A phenylalanine sits beside a tyrosine at one end of the binding site on TraM, a transcriptional repressor from Agrobacterium fabrum. From this aromatic pair, the site runs along the target's helices to a loop near the end of its chain. Here a 92-residue helical minibinder is mutated against that surface, and each design is compared with the best one so far, called the baseline. All structures and all shifts in binding come from computation, not from measurement.

The target sequence is: MESEDATLTKKVELRPLVGLTRGLHPADLEKLTIDAIRAHRRLVEKADELFQALPESYKSGKEVGGPQHLCYIEASIEMHAQMSAVSTLISILGYIPNATVN

The starting binder sequence is: PSIFKEFLEFVEEVKKNLSPEDEKLLEKAADEFVEFIEKNIEKINETEFEYFLWSFLDEVQQKVDLSSDVIYSFARILKKEFKKIKEELEKQ

Folding the sequences together gives this model.
Amino acid sequence: MESEDATLTKKVELRPLVGLTRGLHPADLEKLTIDAIRAHRRLVEKADELFQALPESYKSGKEVGGPQHLCYIEASIEMHAQMSAVSTLISILGYIPNATVN
Amino acid sequence: PSIFKEFLEFVEEVKKNLSPEDEKLLEKAADEFVEFIEKNIEKINETEFEYFLWSFLDEVQQKVDLSSDVIYSFARILKKEFKKIKEELEKQ
Repeated sequence: MESEDATLTKKVELRPLVGLTRGLHPADLEKLTIDAIRAHRRLVEKADELFQALPESYKSGKEVGGPQHLCYIEASIEMHAQMSAVSTLISILGYIPNATVN
Repeated sequence: PSIFKEFLEFVEEVKKNLSPEDEKLLEKAADEFVEFIEKNIEKINETEFEYFLWSFLDEVQQKVDLSSDVIYSFARILKKEFKKIKEELEKQ
């Protein structure tokens, strides 16, 4: 129980973003956070699409490397890095802003 | 019975291919996630769910070696089931 709560506080976060955003007006910080959430959504879609386009041998891990596989890996790296930024910005903002259109 | 029945059934299928240790880790993370969402289902909006979903998927990927296909399948199933229940709640 306690270790599971502590696990949430042990996640690796992008601490430079704390300094970078210090002093921002709340509306500006919220805009940055919404934009980051939307960017993550697009990166998930891109990474998923690139993965699904891989030949089955690459999806199963029987083959690795080459331009198409690296393109997927790069998209996946961007997606995970963006999730770290989103998590950090939400922590700084203190709530999850609504990034849904309409 | 859980509102995430399809997800939990797929987790049981995935567990069959895991070591006993990884099976326990996946089961615990999945059960905790589902319990959290179910307790808060009426309060959670789509953006919040999306964030909690990817936080869960990141946690699982750090603990258990799952293929990308499994992770994307988890995401699709969970989004589908969440959308279905929110639509049902709005009709009430």

The binder meets TraM with its third and fourth helices. Both chains start with a tyrosine at position 72, so watch which one is meant.

In the starting binder, E48 on helix 3 rests against target I96, and D69 on helix 4 against target F51. If you tried E48A and D69E, what outcome for binding would you anticipate? Essentially no change is predicted. Both new side chains keep the same partners, and binder W54 adds a contact with target M79. These positions seem to tolerate some change in length. The starting design remains the baseline.

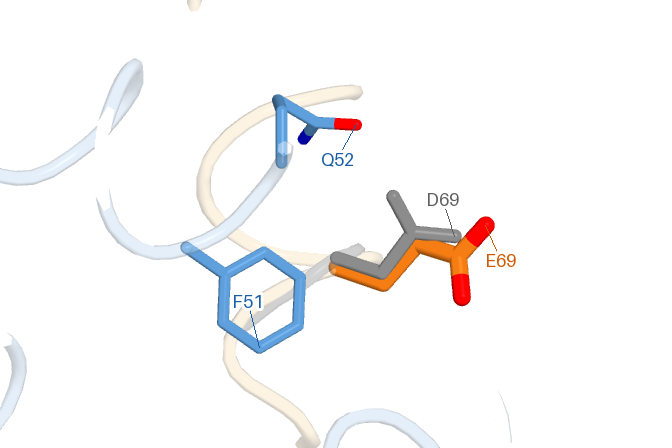
Binder mutation D69E is shown near target F51 and Q52, with the old side chain gray, the new one orange and target residues blue. Here and below, any dashes link polar atoms that lie close in one sampled model; the text goes by what most predictions agree on, which may be fewer bonds.

The mutations Y72H and R76Y both fall on helix 4. Binder Y72 lies against target D48 and F51 and hydrogen-bonds to target Y72, while binder R76 forms a salt bridge with D48. Can this variant out-bind the baseline? Yes, in the prediction it can, and both mutations carry forward.

Binder H72 touches target D48, F51 and Y72 and hydrogen-bonds to both D48 and Y72, whereas Y76 finds no lasting partner. Binder W54, S68 and D69 gain packing against target M79, Y72 and K59, respectively. Histidine's compact ring has two nitrogens available for hydrogen bonding, which may suit this partly polar patch, though its effect cannot be separated from that of R76Y.

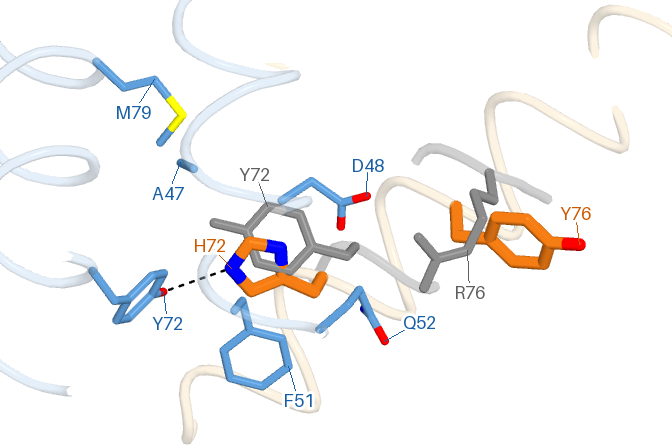
Binder mutations Y72H and R76Y are shown with target residues including D48, F51 and Y72.

Suppose someone swapped in Y51T and S55N on helix 3. Binder Y51 spreads across target M83, V86, S87, I90 and I96 and hydrogen-bonds to S87, while S55 only grazes M83. Would that be an upgrade for binding? No, it is a predicted downgrade, and the baseline stands.

Of the tyrosine's partners, T51 retains only I90 and I96. Binder N55 hydrogen-bonds to target K11 and S87, but binder H72 loses its packing against target D48 and Y72. Small polar side chains may be a poor match for the largely hydrophobic surface that the tyrosine covers, although either mutation could be responsible.

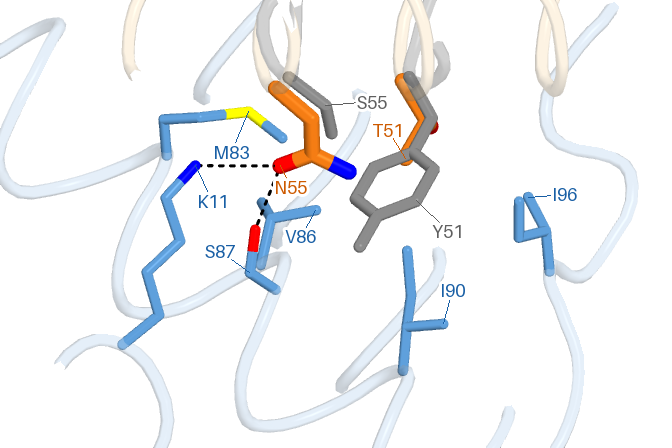
Binder mutations Y51T and S55N are shown with target K11, M83, V86, S87, I90 and I96.

Now take T47N and D58V, on the same helix. In the baseline, binder T47 nestles against target I37 and A99 and hydrogen-bonds to the A99 backbone, and binder D58 hydrogen-bonds to target H80. Do these mutations leave binding better or worse? Far worse, by the prediction, so neither is kept.

N47 bonds to target R41 in place of the threonine's partners, and V58 merely brushes target H80 and M83. Binder E48 also loses target I96, and binder Y51 loses target S87. Releasing the loop and H80 together plausibly loosens helix 3 along its length.

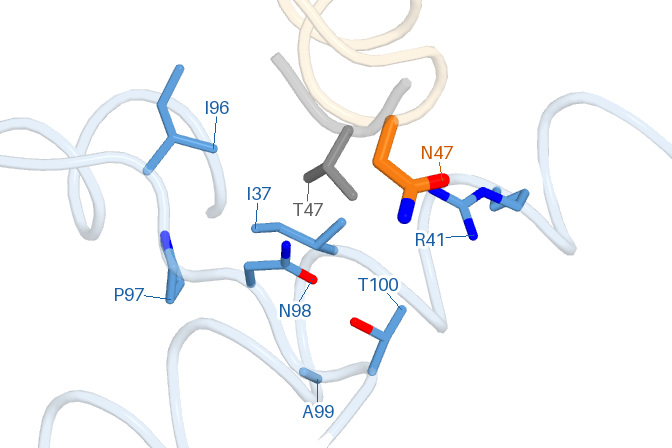
Binder mutation T47N is shown with target I37, R41 and the loop from I96 to T100.

The pair T47I and W54M replaces that same loop-binding threonine and a binder tryptophan that lies against target H40, V44, M79 and M83. Is binding impaired? Yes, predicted binding is severely impaired, and the baseline is unchanged. The binder cannot be placed reliably on the target, so there are no new contacts to interpret. Losing threonine's hydroxyl, tryptophan's broad ring or both is a possible cause.

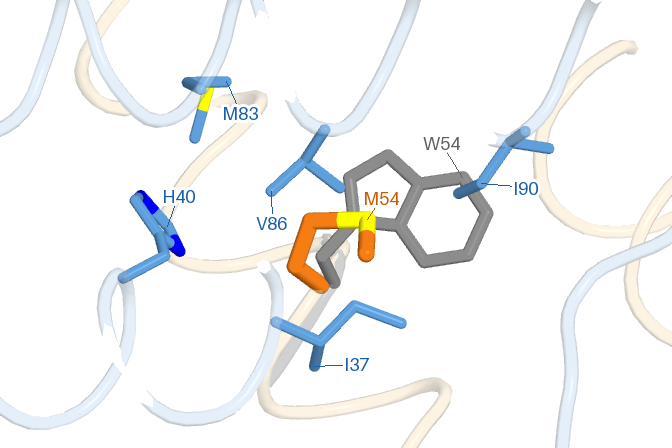
Binder mutation W54M is shown near target I37, H40, M83, V86 and I90, with the old binder laid onto the new pose.

D58E and D69E each lengthen an acidic binder side chain by one carbon. D58 hydrogen-bonds to target H80, and D69 touches target F51 and K59. What would you anticipate for binding if you tried them? A slight improvement is predicted, and this design becomes the baseline.

E58 keeps the hydrogen bond and now also packs against target H80 and M83. E69 keeps its partners but comes near the like charge of target E56. The extra reach at position 58 may explain the small gain, though that mutation is not tested alone.

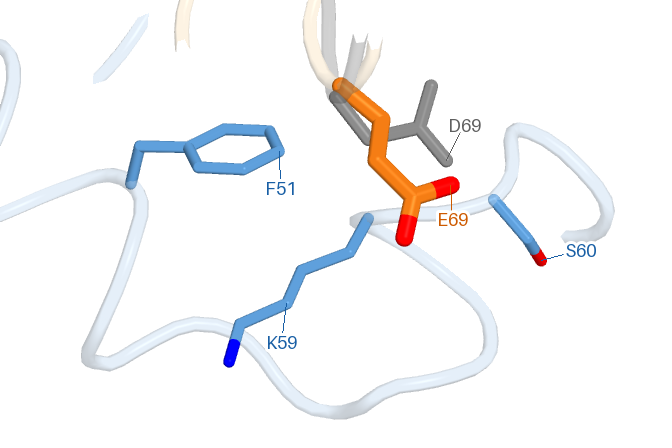
Binder mutation D69E is shown with target F51, K59 and S60.

Consider A29L with H72F. Binder A29, on helix 2, has no regular contact with TraM, while binder H72 touches target F51 and hydrogen-bonds to target D48 and Y72. Can this variant out-bind the baseline? No, it ties in the prediction and is set aside.

L29 finds no partner either. F72 fits against target A47, D48, F51 and Y72, while binder S68 stops packing against that tyrosine. The phenyl ring's nonpolar contact may roughly repay the lost hydrogen bonds.

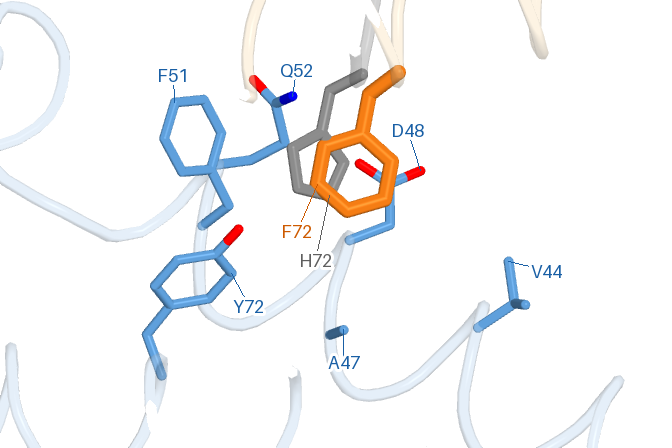
Binder mutation H72F is shown with target residues including A47, D48, F51 and Y72.

Suppose someone combined H72F with E58D, replacing the same hydrogen-bonding histidine and shortening the binder glutamate that lies against target H80 and M83. Would that be an upgrade? No, the computed result is more of a wash, and the baseline holds. F72 again meets target A47, D48, F51 and Y72, while D58 scarcely reaches H80 and M83. Any cost of the shorter acid appears small or is offset by the phenylalanine.

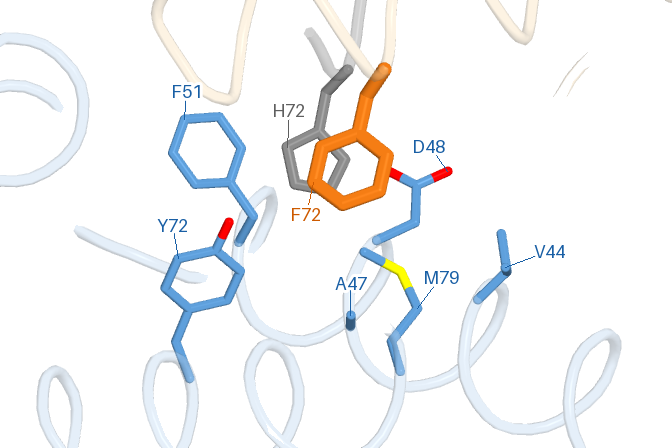
Binder mutation H72F is shown with target V44, A47, D48, F51, Y72 and M79.

Back on helix 3, take T47I and E50N. In the current baseline, binder T47 touches target I37 and makes hydrogen bonds along the target loop at N98, A99 and T100. Binder E50 forms a salt bridge with target R41. Is binding better or worse with these mutations? It is predicted to be worse, and both are dropped.

I47 still touches N98 and A99, but its side chain cannot hydrogen-bond, and N50 hardly meets R41. Binder E46 takes over the salt bridge, while binder Y51 loses target S87. The missing bonds to the loop are a likely cost, though removing the charge at position 50 may contribute.

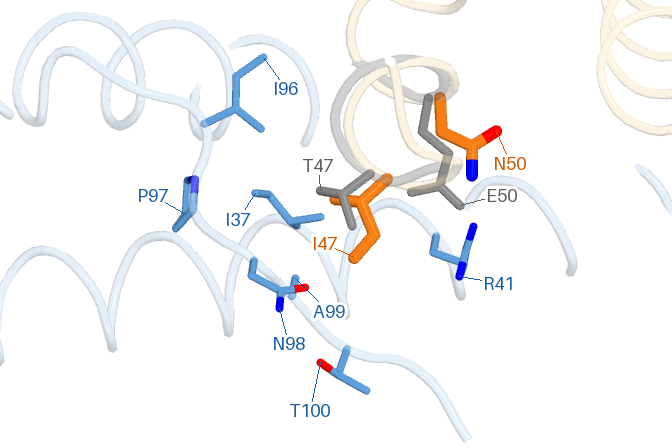
Binder mutations T47I and E50N are shown with target I37, R41 and the loop from I96 to T100.

Y51F and W54V alter neighboring aromatic residues of the binder. Y51 covers the target surface from M83 to I96 and hydrogen-bonds to S87, and W54 covers target H40, V44, M79 and M83. Is binding impaired by this pair? Yes, it is heavily impaired in the prediction, so the baseline stays.

No trustworthy arrangement of the complex emerges, so contacts cannot explain the result. Chemically, phenylalanine lacks the hydroxyl that bonds to S87, and valine is probably too small to fill the tryptophan's place.

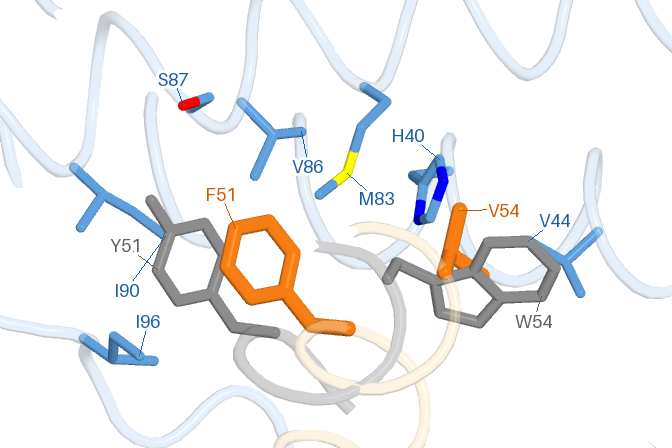
Binder mutations Y51F and W54V are shown with target residues including H40, V44, M83, S87 and I90.

H72F appears next with Y76R. Binder H72 hydrogen-bonds to target D48 and Y72, while binder Y76 has no stable hold on the target. If you tried this pair, what outcome would you anticipate? A slight improvement in predicted binding, and both mutations enter the baseline.

F72 lies against target A47, D48, F51 and Y72, and the restored R76 forms its salt bridge with D48 again. Since the earlier designs with H72F only tie, the arginine may tip the balance by giving D48 a polar partner, which phenylalanine cannot be.

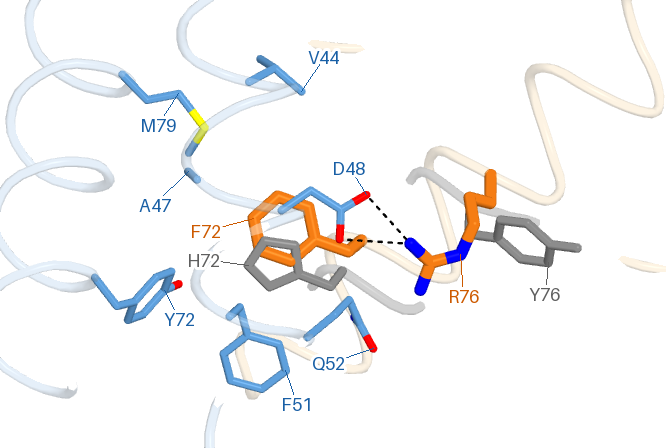
Binder mutations H72F and Y76R are shown with target residues including A47, D48, F51 and Y72.

E69K reverses the charge of a binder residue resting on target F51, and F72H replaces the ring that meets target A47, D48, F51 and Y72. Can a variant with both out-bind the baseline? No, the modelled binding ties, and neither is adopted.

K69 keeps F51 and gains a salt bridge with target E56. H72 recovers its hydrogen bonds to D48 and Y72, but binder R76 loses its bridge to D48. The gains and losses may cancel, with histidine and arginine acting as alternative partners for the same aspartate.

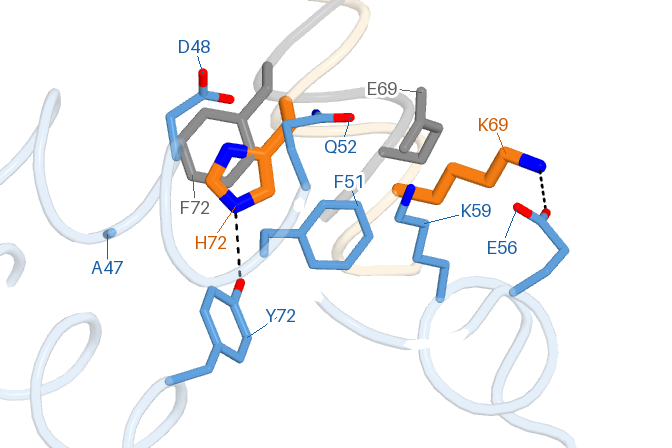
Binder mutations F72H and E69K are shown with target residues including D48, F51, E56 and Y72.

Suppose someone swapped in Y51V and W54Y. Binder Y51 contacts target M83, V86, S87, I90 and I96, and binder W54 contacts target H40, V44 and M83. Would that be an upgrade? No, it is predicted to be a wash, and the baseline remains.

V51 holds only I90 and I96, while Y54 keeps all of the tryptophan's partners. Binder R76 loses its salt bridge with target D48. Set beside the designs carrying methionine or valine at position 54, this suggests that an aromatic ring matters there. Position 51 can apparently manage with a smaller hydrophobic residue, at least alongside Y54.

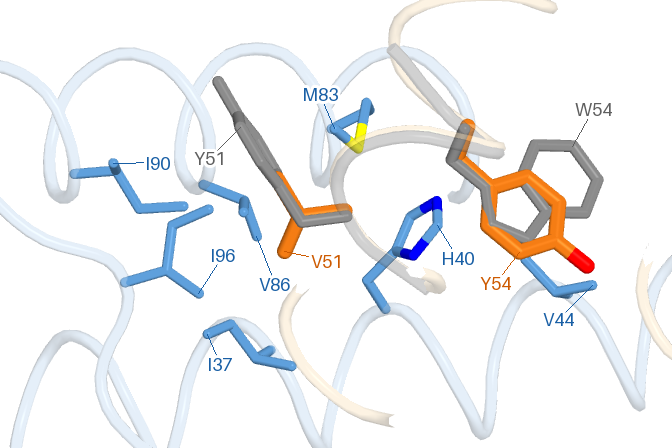
Binder mutations Y51V and W54Y are shown with target residues including H40, V44, M83, I90 and I96.

Consider E48T and S68I. Binder E48 leans on target I96, while binder S68 touches target F51 and hydrogen-bonds to target Y72. Does this pair leave binding better or worse than the baseline? The computed binding is far worse, and the design is discarded.

T48 and I68 still touch I96 and F51, respectively, but the bond to Y72 is gone. Binder T47 also loses target I37 and N98, although binder N45 picks up a hydrogen bond to N98. A bulky side chain without a hydroxyl may fit poorly at position 68, or the branched threonine may disturb helix 3 beside the target loop.

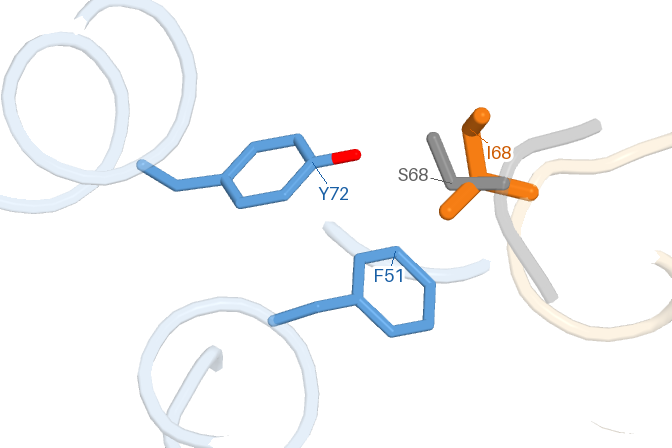
Binder mutation S68I is shown with target F51 and Y72.

E58N and E69Q turn binder acids into neutral amides. E58 hydrogen-bonds to target H80 and touches target M83, and E69 rests on target F51. Is binding impaired? No, it is predicted to be preserved, though with no gain to displace the baseline.

N58 only skims H80 and M83, while Q69 keeps F51 and adds a hydrogen bond to target Q52. Binder F72 loses contact with target Y72. The new bond may offset these losses, and neither negative charge seems essential.

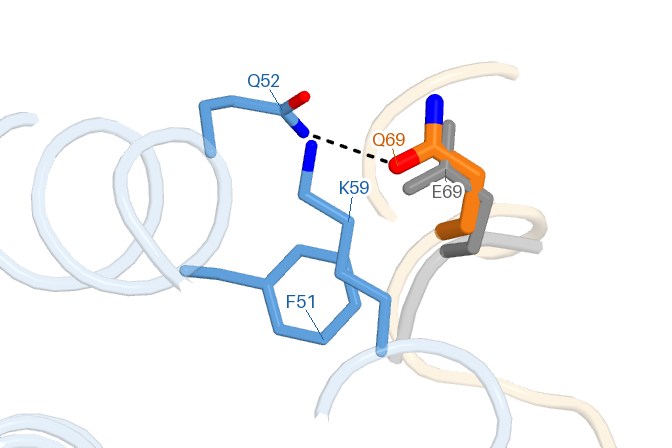
Binder mutation E69Q is shown with target F51, Q52 and K59.

The best design overall is the baseline reached through H72F and Y76R. Because position 76 returns to arginine, it differs from the start only by D58E, D69E and Y72F. Its predicted binding is far better than that of the starting binder, and its interface is modelled with confidence.

Its sequence is: PSIFKEFLEFVEEVKKNLSPEDEKLLEKAADEFVEFIEKNIEKINETEFEYFLWSFLEEVQQKVDLSSEVIFSFARILKKEFKKIKEELEKQ

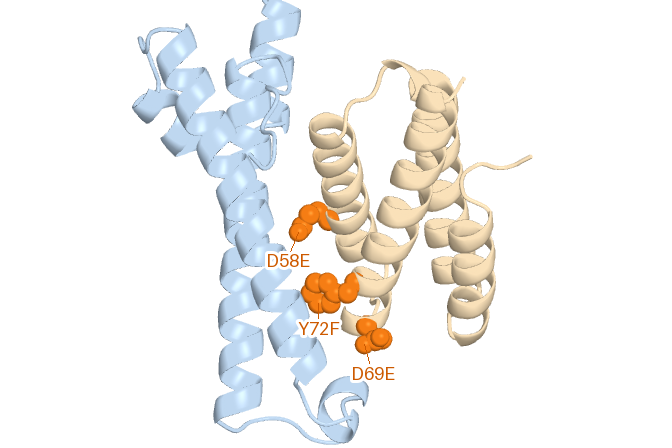
The final complex is shown with the target pale blue, the binder pale orange and the side chains changed by D58E, D69E and Y72F as orange spheres.

On binder helix 3, the predictions favor a threonine at position 47 to hydrogen-bond with the target loop, an acid at 50 facing target R41, and a large aromatic ring at 54 against target H40, V44 and M83. Position 51 appears to need hydrophobic contact with target I90 and I96, supplied by tyrosine or, alongside Y54, by valine. Glutamate at 58, reaching target H80 and M83, seems a modest refinement.

On binder helix 4, they favor a small hydrogen-bonding residue at 68 and a ring at 72 against the target's F51 and Y72. Phenylalanine at 72, with arginine at 76 to pair with target D48, does well, and histidine is a comparable alternative. Position 69 accepts acidic, neutral and basic side chains.

Because the mutations come in pairs, blame for any single one is an inference. With that caution, the predictions argue against replacing binder T47 with asparagine or isoleucine, removing the aromatic ring at 54, pairing a small polar residue at 51 with asparagine at 55, and combining isoleucine at 68 with threonine at 48.